# Tuning a nanobody against an archaeal HTH asnC-type protein

The target was an HTH asnC-type domain-containing protein from Candidatus Lokiarchaeota, possibly one domain of it, and the binder was a nanobody. Every structure and binding outcome described here was computed rather than measured.

Target sequence: MSTITKLDDIDKAIINMLQKDPSITHSQIAKKLDRSQPAIGARIKKLNENGILATQIGVDFSNPDVNSVLNLVKVELTTSNPEDVFALSKVCPYIINALKTSGEYNVLMFMACSSLKRLDTILDRHFRNKEYVRKIQMDLITSYAHPFILPVDFMSENFENPDDPCKITTCPYCETLLSKEKDKK

Starting nanobody: QVKLEESGGGSVQAGGSLRLSCAASGHLSGIVAMGWFRQVPGKEREGVARILRFSGSPWYADSVRDRFTISQDNAKNTVYLQMNSLKLEDTAIYYCTLLRASPTKKYGYTVVWGQGTQVTVSS

Predicted structure:
């Protein structure tokens, strides 16, 4: 049996309207779809509870004023199991997302840092000249057809040490393991 | 649900060597790193070394750099700390630690602690 959630035409219309105007009200959606506001509200609530409708505030990398360089990093792991890279991506703020892909490169990552030099240091630390990595390619993204909005953790990058972006004070991984064990609030 | 078992502690004369081991068992998905802290009675715990699971990249506290070596055997889910040229100030309880990323949250972590193993360096 399929695990894909079924969306009907009304659900799809709601999602399309919210994508075009995230501030649209349930009343406005109901008017456009000739439905009651409670019926629209119930559908939106279900879409949120099912996790199909999701909201993530992010940074628009297509904006030239953004001071972070977005890169597409492709890796061929020697195994087909990306679990260790996925775990790393959850703690490394410079790996915005990691995806298992079906081609010769079997992992693809969106990575961002304040400079290419710092990003290169991160790649050397984790991926280059490693037994588990057969090859790696980094492509700088230089232009965008549409807004490209991704979450960025501005508080984790170590701007105090330009040569080591993952030092103790700004890398969640190192800070968590190397700091005194105090409650984090 | 993850358990850490340390071994290899004990007593040694200054200048000697010891090798600590720590094996992880239980639900092991999401491991990002393993490492070692130590605590001298009356003082706060301090980080000693850690190794990244994926890359094998090590980190060492300045006080142990060049004397201690951390390594891992990922097939056995075990981390090792080779301690050479031991000094009196290395006397402490050594705790194995494991950093596990949250399966559901970006930047969510837990730290798992072992029970500790005593290392005593005598003159």
């Amino acid at each position: 049996m399929s695990t894909i959630t079924k969306l009907d035409d009304i659900d799809k219309a709601i999602i399309n309207m919210l994508q075009k105007d995230p501030s649209i009200t349930h009343s406005q959606i109901a008017k456009k779809l000739d439905r009651s506001q409670p019926a629209i509200g119930a559908r939106i609530k279900k879409l949120n509870e099912n996790g199909i409708l999701a909201t993530q505030i992010g940074v628009d990398f297509s904006n030239p004023d953004v001071n972070s360089v977005l890169n597409l990093v492709k890796v061929e792991l020697t195994t087909s199991n990306p679990e260790d890279v996925f775990a790393l991506s959850k703690v490394c703020p410079y790996i915005i997302n990691a995806l298992k892909t079906s081609g010769e490169y079997n992992v693809l990552m969106f990575m961002a840092c304040s400079s290419l030099k710092r990003l290169d240091t991160i790649l050397d630390r984790h991926f280059r000249n490693k037994e588990y990595v057969r090859k790696i390619q980094m492509d700088l993204i230089t232009s965008y057809a549409h807004p490209f909005i991704l979450p960025v953790d501005f508080m984790s990058e170590n701007f105090e040490n330009p040569d080591d972006p993952c030092k103790i004070t700004t890398c969640p991984y190192c800070e968590t393991l190397l700091s005194k064990e105090k409650d984090k609030k | 649900q993850v358990k850490l078992e340390e071994s290899g502690g004990g007593s040694v004369q200054a200048g000697g060597s010891l090798r600590l081991s720590c094996a992880a068992s239980g639900h092991l998905s999401g491991i990002v790193a393993m490492g070692w802290f130590r605590q001298v009675p009356g003082k706060e715990r301090e980080g000693v070394a850690r190794i990244l699971r994926f890359s094998g990249s090590p980190w060492y506290a300045d006080s142990v750099r060049d004397r201690f070596t951390i390594s891992q055997d990922n097939a056995k889910n075990t981390v090792y700390l080779q301690m050479n040229s031991l000094k009196l100030e290395d006397t402490a309880i050594y705790y194995c630690t494991l950093l596990r990323a949250s399966p559901t949250k970006k930047y969510g972590y837990t730290v798992v602690w072992g029970q500790g193993t005593q290392v005593t360096v005598s003159s």

Residues are numbered sequentially along each chain, not by an antibody scheme.

The starting design used all three binding loops. In CDR1, Val32 lay against the target's Ala87, Val91 and Tyr173. In CDR2, Arg53 formed a salt bridge with target Asp84, while Phe54 sat among the target's Leu77, Asp84, Val85, Phe127 and Val133. CDR3 hydrogen-bonded to target Lys90, and framework residues rested on the target's C-terminal region. Each new design was made from, and compared with, the best so far, called the template.

## 1. V32A + V111S

V32A + V111S may render the binder less potent than the template, as modelled. The variant could not be placed reliably on the target. Alanine would fill less of the space that Val32 had occupied against the target's Ala87, Val91 and Tyr173. That is a plausible cost, although the change at CDR3's Val111, which had no consistent contact, may also have mattered.

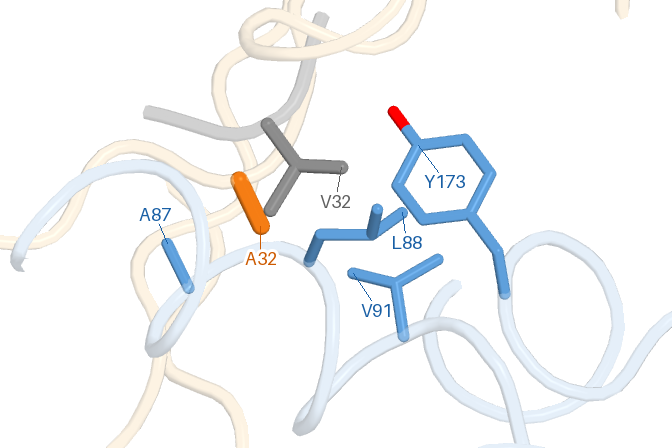
V32A near target Ala87, Val91 and Tyr173, with the old side chain gray, the new one orange and target residues blue. These views use one predicted model apiece and draw its polar contacts as dashes; the text follows the consensus of the predictions, so the two can differ.

## 2. L52S

According to the prediction, the L52S variant bound worse than the template. Leu52 in CDR2 had leaned on target Tyr173, whereas the serine variant yielded no trustworthy complex. As this was the only substitution, it suggests that a small polar side chain could not replace the hydrophobic bulk here.

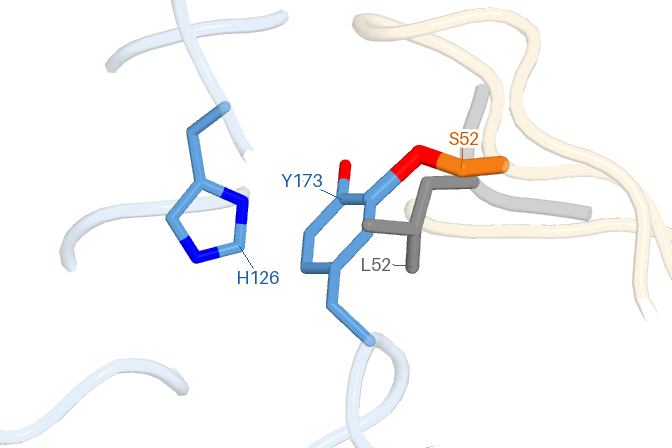
L52S beside target His126 and Tyr173.

## 3. R50F + V111T

R50F + V111T was predicted to leave the binder about as potent as the template. Phe50 in CDR2 kept the arginine's contact with target Tyr173 and added Leu177, which the binder's Thr111 also grazed. An aromatic ring suits such a nonpolar surface, but the extra contact brought no clear gain, and the template stayed.

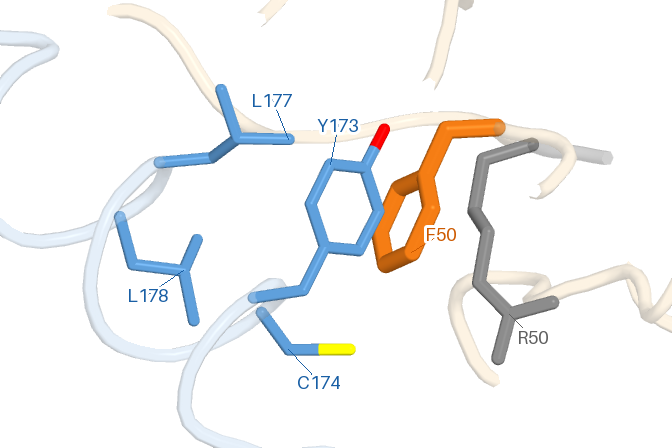
R50F near target Tyr173, Cys174, Leu177 and Leu178.

## 4. S55I + L99F

The predicted binding outlook for S55I + L99F was negative. Ser55 in CDR2 had touched target His126, and Leu99 in CDR3 had rested on target Tyr173 and Leu177. The variant had no dependable placement. Both replacements were larger, so crowding at either site is a possible cause.

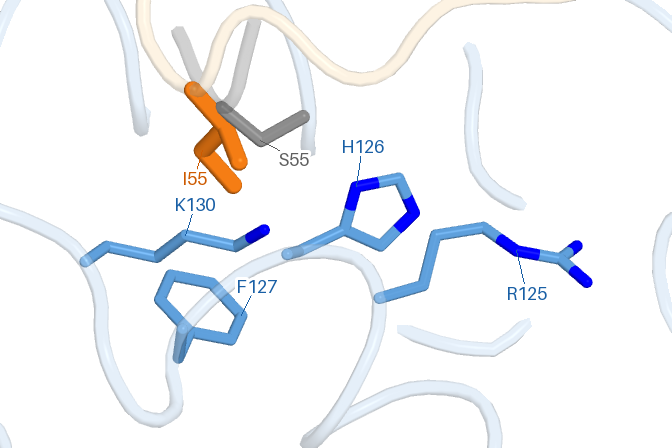
S55I near target Arg125, His126 and Phe127, with the variant laid onto the earlier design's pose.

## 5. R53D + S55N

R53D + S55N may weaken binding relative to the template, the prediction suggested. Again the binding position was uncertain. Aspartate removed the positive charge that Arg53 had paired with target Asp84 and supplied a negative one, making repulsion a reasonable inference. Asn55, replacing the serine beside target His126, could also have contributed.

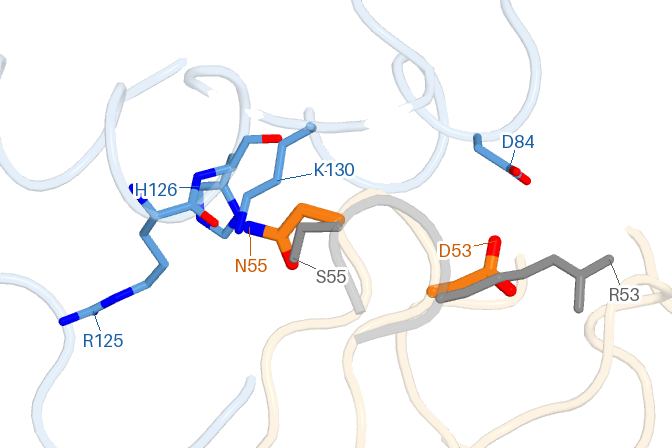
R53D and S55N near target Asp84 and His126, with the variant laid onto the earlier design's pose.

## 6. L52M

According to the prediction, the L52M variant bound much as the template did. Met52 met target Cys174 in place of Tyr173. The binder's Ala33 and Leu99 also lost Tyr173, while its Tyr107 gained that residue and its Arg50 reached target Leu178. Methionine apparently supplied the hydrophobic bulk that serine had lacked, but it was not adopted.

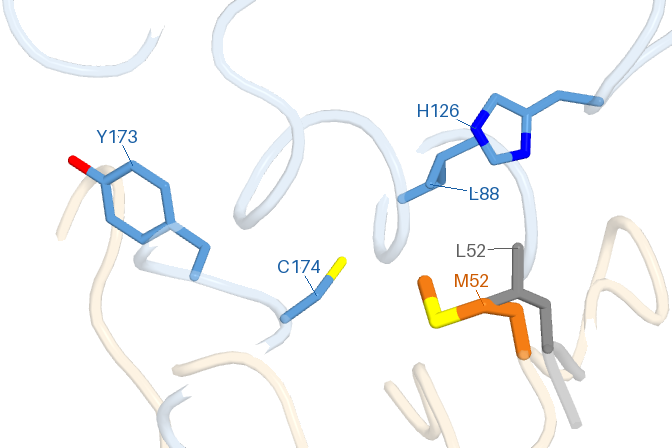
L52M near target His126, Tyr173 and Cys174.

## 7. I31E + V32L

I31E + V32L was predicted to make the binder less potent, and no convincing complex emerged. In CDR1, Ile31 had only brushed target Ala87, while Val32 had sat against it and Val91. Leucine may have fitted that spot poorly, or the new glutamate may have been unwelcome beside a nonpolar surface.

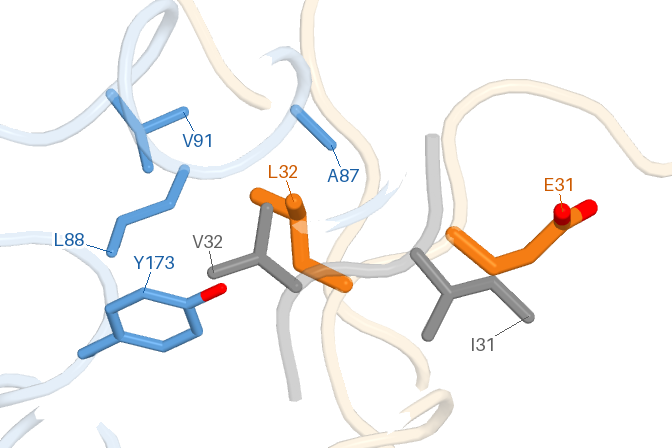
I31E and V32L near target Ala87, Leu88, Val91 and Tyr173.

## 8. G30N + F54L

For G30N + F54L, the predicted binding outlook was positive. Gly30 in CDR1 had hardly reached the target's Glu83 and Ala87, whereas the amide of Asn30 offered a polar partner and hydrogen-bonded to target Lys90. Leu54 kept target Asp84 and Val85, gave up Leu77, Phe127 and Val133, and gained Tyr132. Meanwhile, the binder's Ser102 lost its bond to Lys90, and its Ser55 left target His126.

The new hydrogen bond, a better fit for the smaller leucine, or both could explain the gain. This design became the template.

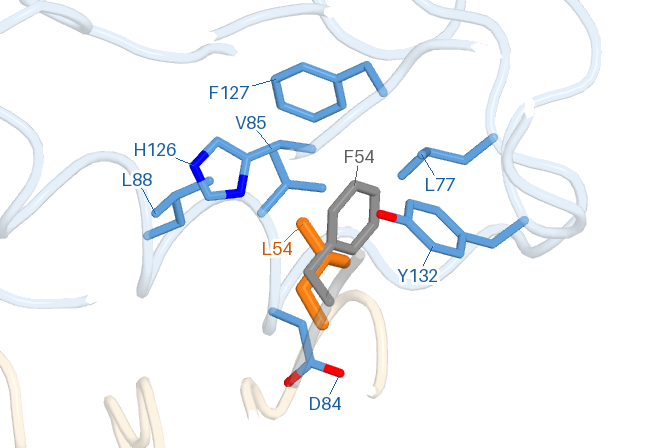
F54L among target Leu77, Asp84, Val85, Phe127 and Tyr132.

## 9. S55M + L99V

S55M + L99V may render the binder less potent than the new template, according to the model. Met55 lay against the target's Glu131 and Tyr132, where serine had only skimmed Tyr132. Val99 settled on target Pro172, which leucine had lightly touched along with Val91 and Tyr173. The binder also moved, and these firmer contacts do not explain the loss.

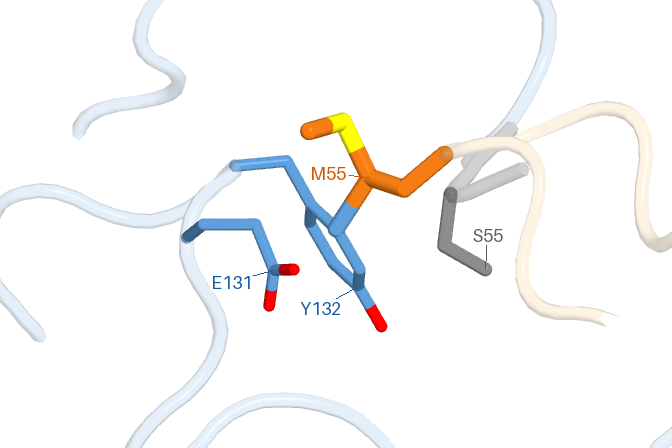
S55M beside target Glu131 and Tyr132, with the old binder laid onto the new pose.

## 10. V111I

According to the prediction, the V111I variant bound better, and it became the template. Neither valine nor isoleucine made a consistent target contact, so direct contacts do not account for the gain. The binder did change position, and the larger side chain may have acted indirectly through the base of CDR3.

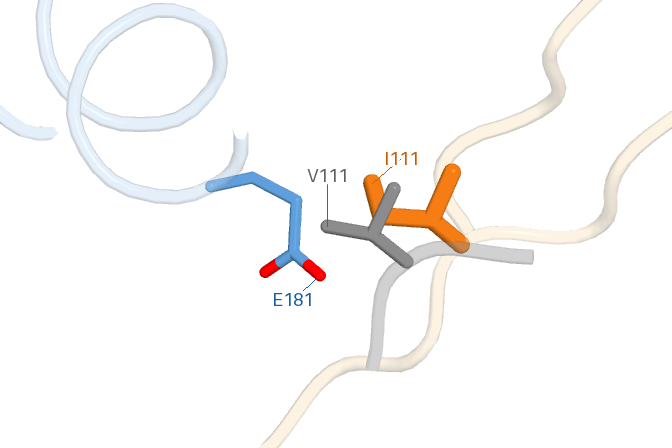
V111I near target Glu181.

## 11. L54F + I111A

L54F + I111A was predicted to render the binder far less potent. In a shifted complex, Phe54 kept leucine's target partners, added Leu77, Leu88 and Phe127, and made a backbone hydrogen bond with Tyr132. Ala111, like isoleucine, had no stable contact. The richer packing does not explain the drop. Since position 111 had mattered on its own, shrinking it is a suspect, but the phenylalanine cannot be cleared.

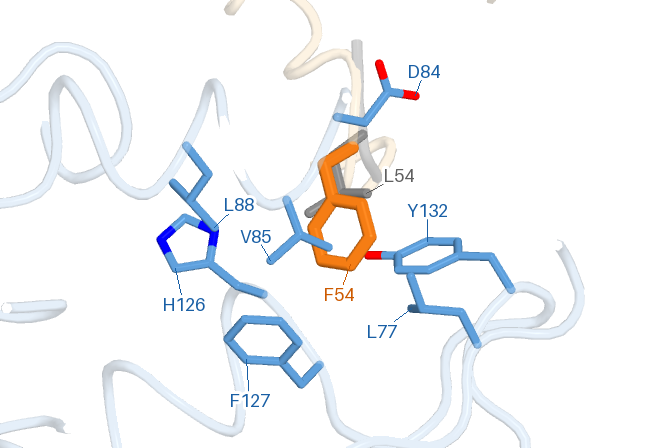
L54F among target Leu77, Asp84, Val85, Leu88, Phe127 and Tyr132.

## 12. S55A

The computed binding outlook for S55A was negative. Ser55 had rested on target Tyr132 in this template, whereas Ala55 lay against target His126 and the binder moved. Only a hydroxyl was removed, so that group may have helped set the loop's position, although it had shown no hydrogen bond to the target.

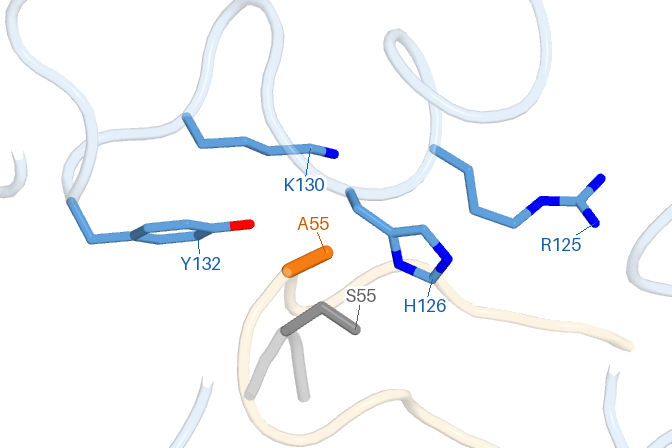
S55A near target His126 and Tyr132.

## 13. V32F + Y107I

V32F + Y107I may lower the binder's potency, as predicted against the template. Phe32 touched the same target residues as valine, Ala87 and Val91. In CDR3, Ile107 retained target Pro93 and Asp153 but lost the tyrosine's contacts with Val91 and Cys92 and its backbone-to-backbone hydrogen bond with Lys90. Loosening this anchor is a plausible cause, though the bulky Phe32 might also have displaced the binder.

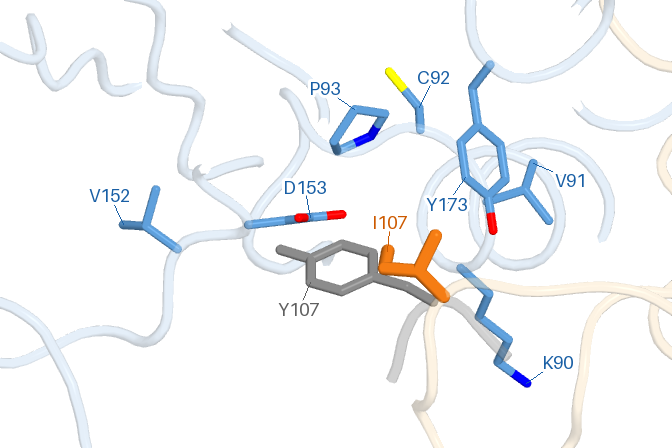
Y107I near target Lys90, Val91, Cys92, Pro93 and Asp153.

## 14. R50T + L54G

According to the prediction, the R50T + L54G variant bound worse than the template. Arg50 had by now formed a salt bridge with target Glu175, but Thr50 merely grazed target Tyr173. Gly54 exchanged leucine's packing for a backbone hydrogen bond to target Asp84.

As the binder moved, its Ser55 also bonded to Asp84, but Arg53 lost its salt bridge there and Asn30 lost its bond to target Lys90. The new hydrogen bonds apparently could not repay the lost charge pairs and hydrophobic contact.

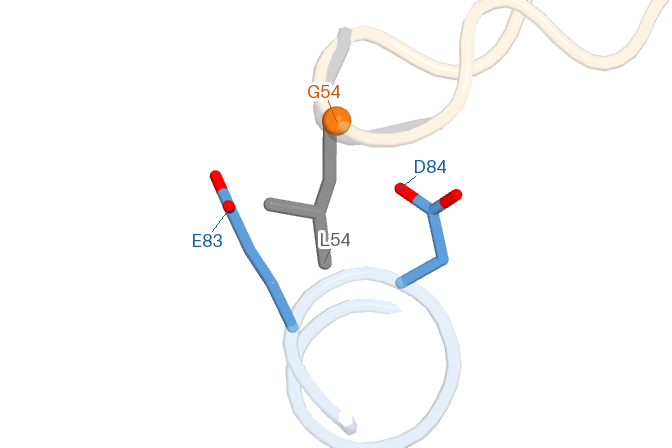
L54G near target Glu83 and Asp84, with the old binder laid onto the new pose.

## 15. L52I + S57Y

L52I + S57Y was predicted to render the binder more potent. Leu52 had only brushed target His126, while Ile52 nestled against both His126 and Leu178. Ser57 in CDR2 had lacked a regular partner, but Tyr57 reached the target's Arg125, Cys174 and Glu175 and hydrogen-bonded to the glutamate. With the binder repositioned, its Ser55 also hydrogen-bonded to His126.

Tyrosine's broad ring and polar tip seem well matched to this mixed surface, although neither substitution was tested alone. Both were carried into the template.

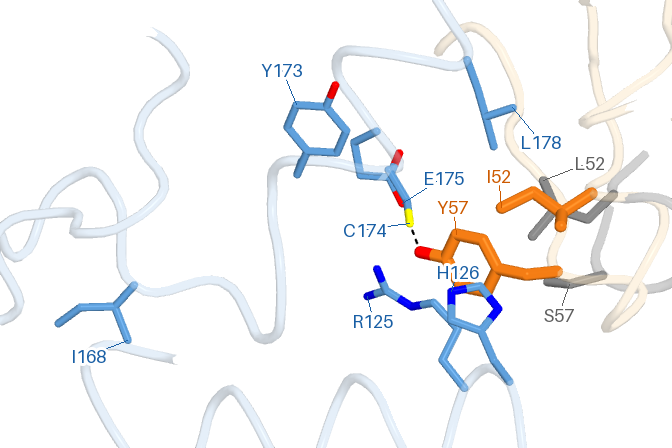
L52I and S57Y near target Arg125, His126, Cys174, Glu175 and Leu178.

## 16. I52L + L99F

The predicted binding outlook for I52L + L99F was strongly negative. Leu52 turned to target Tyr173, abandoning His126 and Leu178, and Phe99 met target Pro172 instead of Leu177. The binder shifted, and its Ser55 lost His126. Phe99 had also appeared in the weaker design 4, which casts suspicion on it, but it was never isolated.

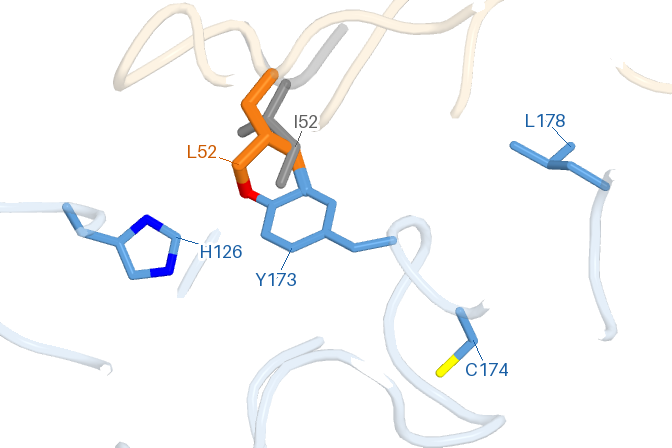
I52L near target His126, Tyr173, Cys174 and Leu178.

## 17. I52F + Y57E

I52F + Y57E may render the binder less potent than the template, by the prediction. Phe52 kept target His126 but lost Leu178. Glu57 retained only target Arg125, forming no salt bridge with it, and the binder's Ser55 again lost His126. Glutamate lacks tyrosine's ring and could repel target Glu175, though the change at position 52 may share the responsibility.

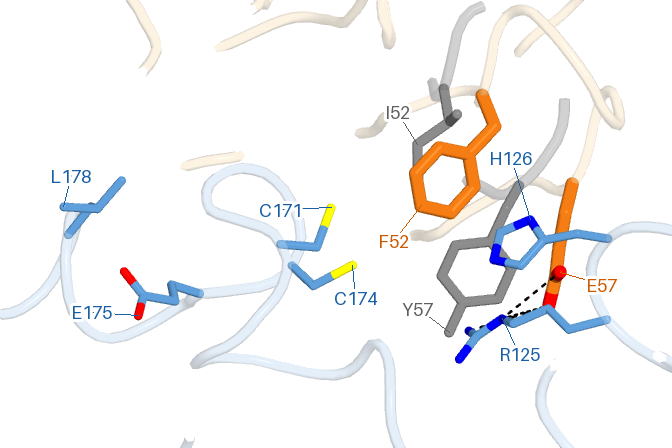
I52F and Y57E near target Arg125, His126, Cys174, Glu175 and Leu178.

## The best design and what the target wants

Design 15 was the best overall, carrying G30N + L52I + F54L + S57Y + V111I. It was predicted to bind far better than the starting nanobody, with a confidently modelled interface.

Final nanobody: QVKLEESGGGSVQAGGSLRLSCAASGHLSNIVAMGWFRQVPGKEREGVARIIRLSGYPWYADSVRDRFTISQDNAKNTVYLQMNSLKLEDTAIYYCTLLRASPTKKYGYTIVWGQGTQVTVSS

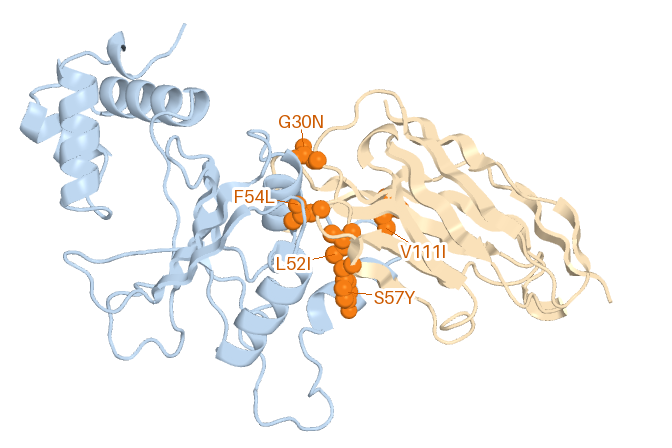
The final complex, with the target pale blue, the binder pale orange and side chains that differ from the start as orange spheres.

The predictions favored a CDR2 that combined moderate hydrophobic bulk with specific polar partners. Ile52 met the target's His126 and Leu178, and Leu54 met its Asp84, Val85, Phe127 and Tyr132. Around them, positive Arg53 paired with target Asp84, small polar Ser55 bonded to target His126, and aromatic Tyr57 bonded to target Glu175.

On the target helix bearing Ala87, Lys90 and Val91, the favored binder offered a compact Val32 and hydrogen bonds to Lys90 from Asn30 and the backbone of Tyr107. Toward the target's C-terminus, it placed nonpolar Leu99 on Leu177 and Tyr109 across the tail. Ile111, at first without a partner, finally lay against target Glu181 and Lys182.

The predictions most directly disfavored serine at binder position 52 and alanine at 55. Evidence from paired substitutions also argued, less firmly, against acids at 53 or 57, glycine at 54, phenylalanine at 99, resizing Val32, replacing Tyr107 and trimming position 111 to alanine. Extra contacts alone did not reliably improve predicted binding.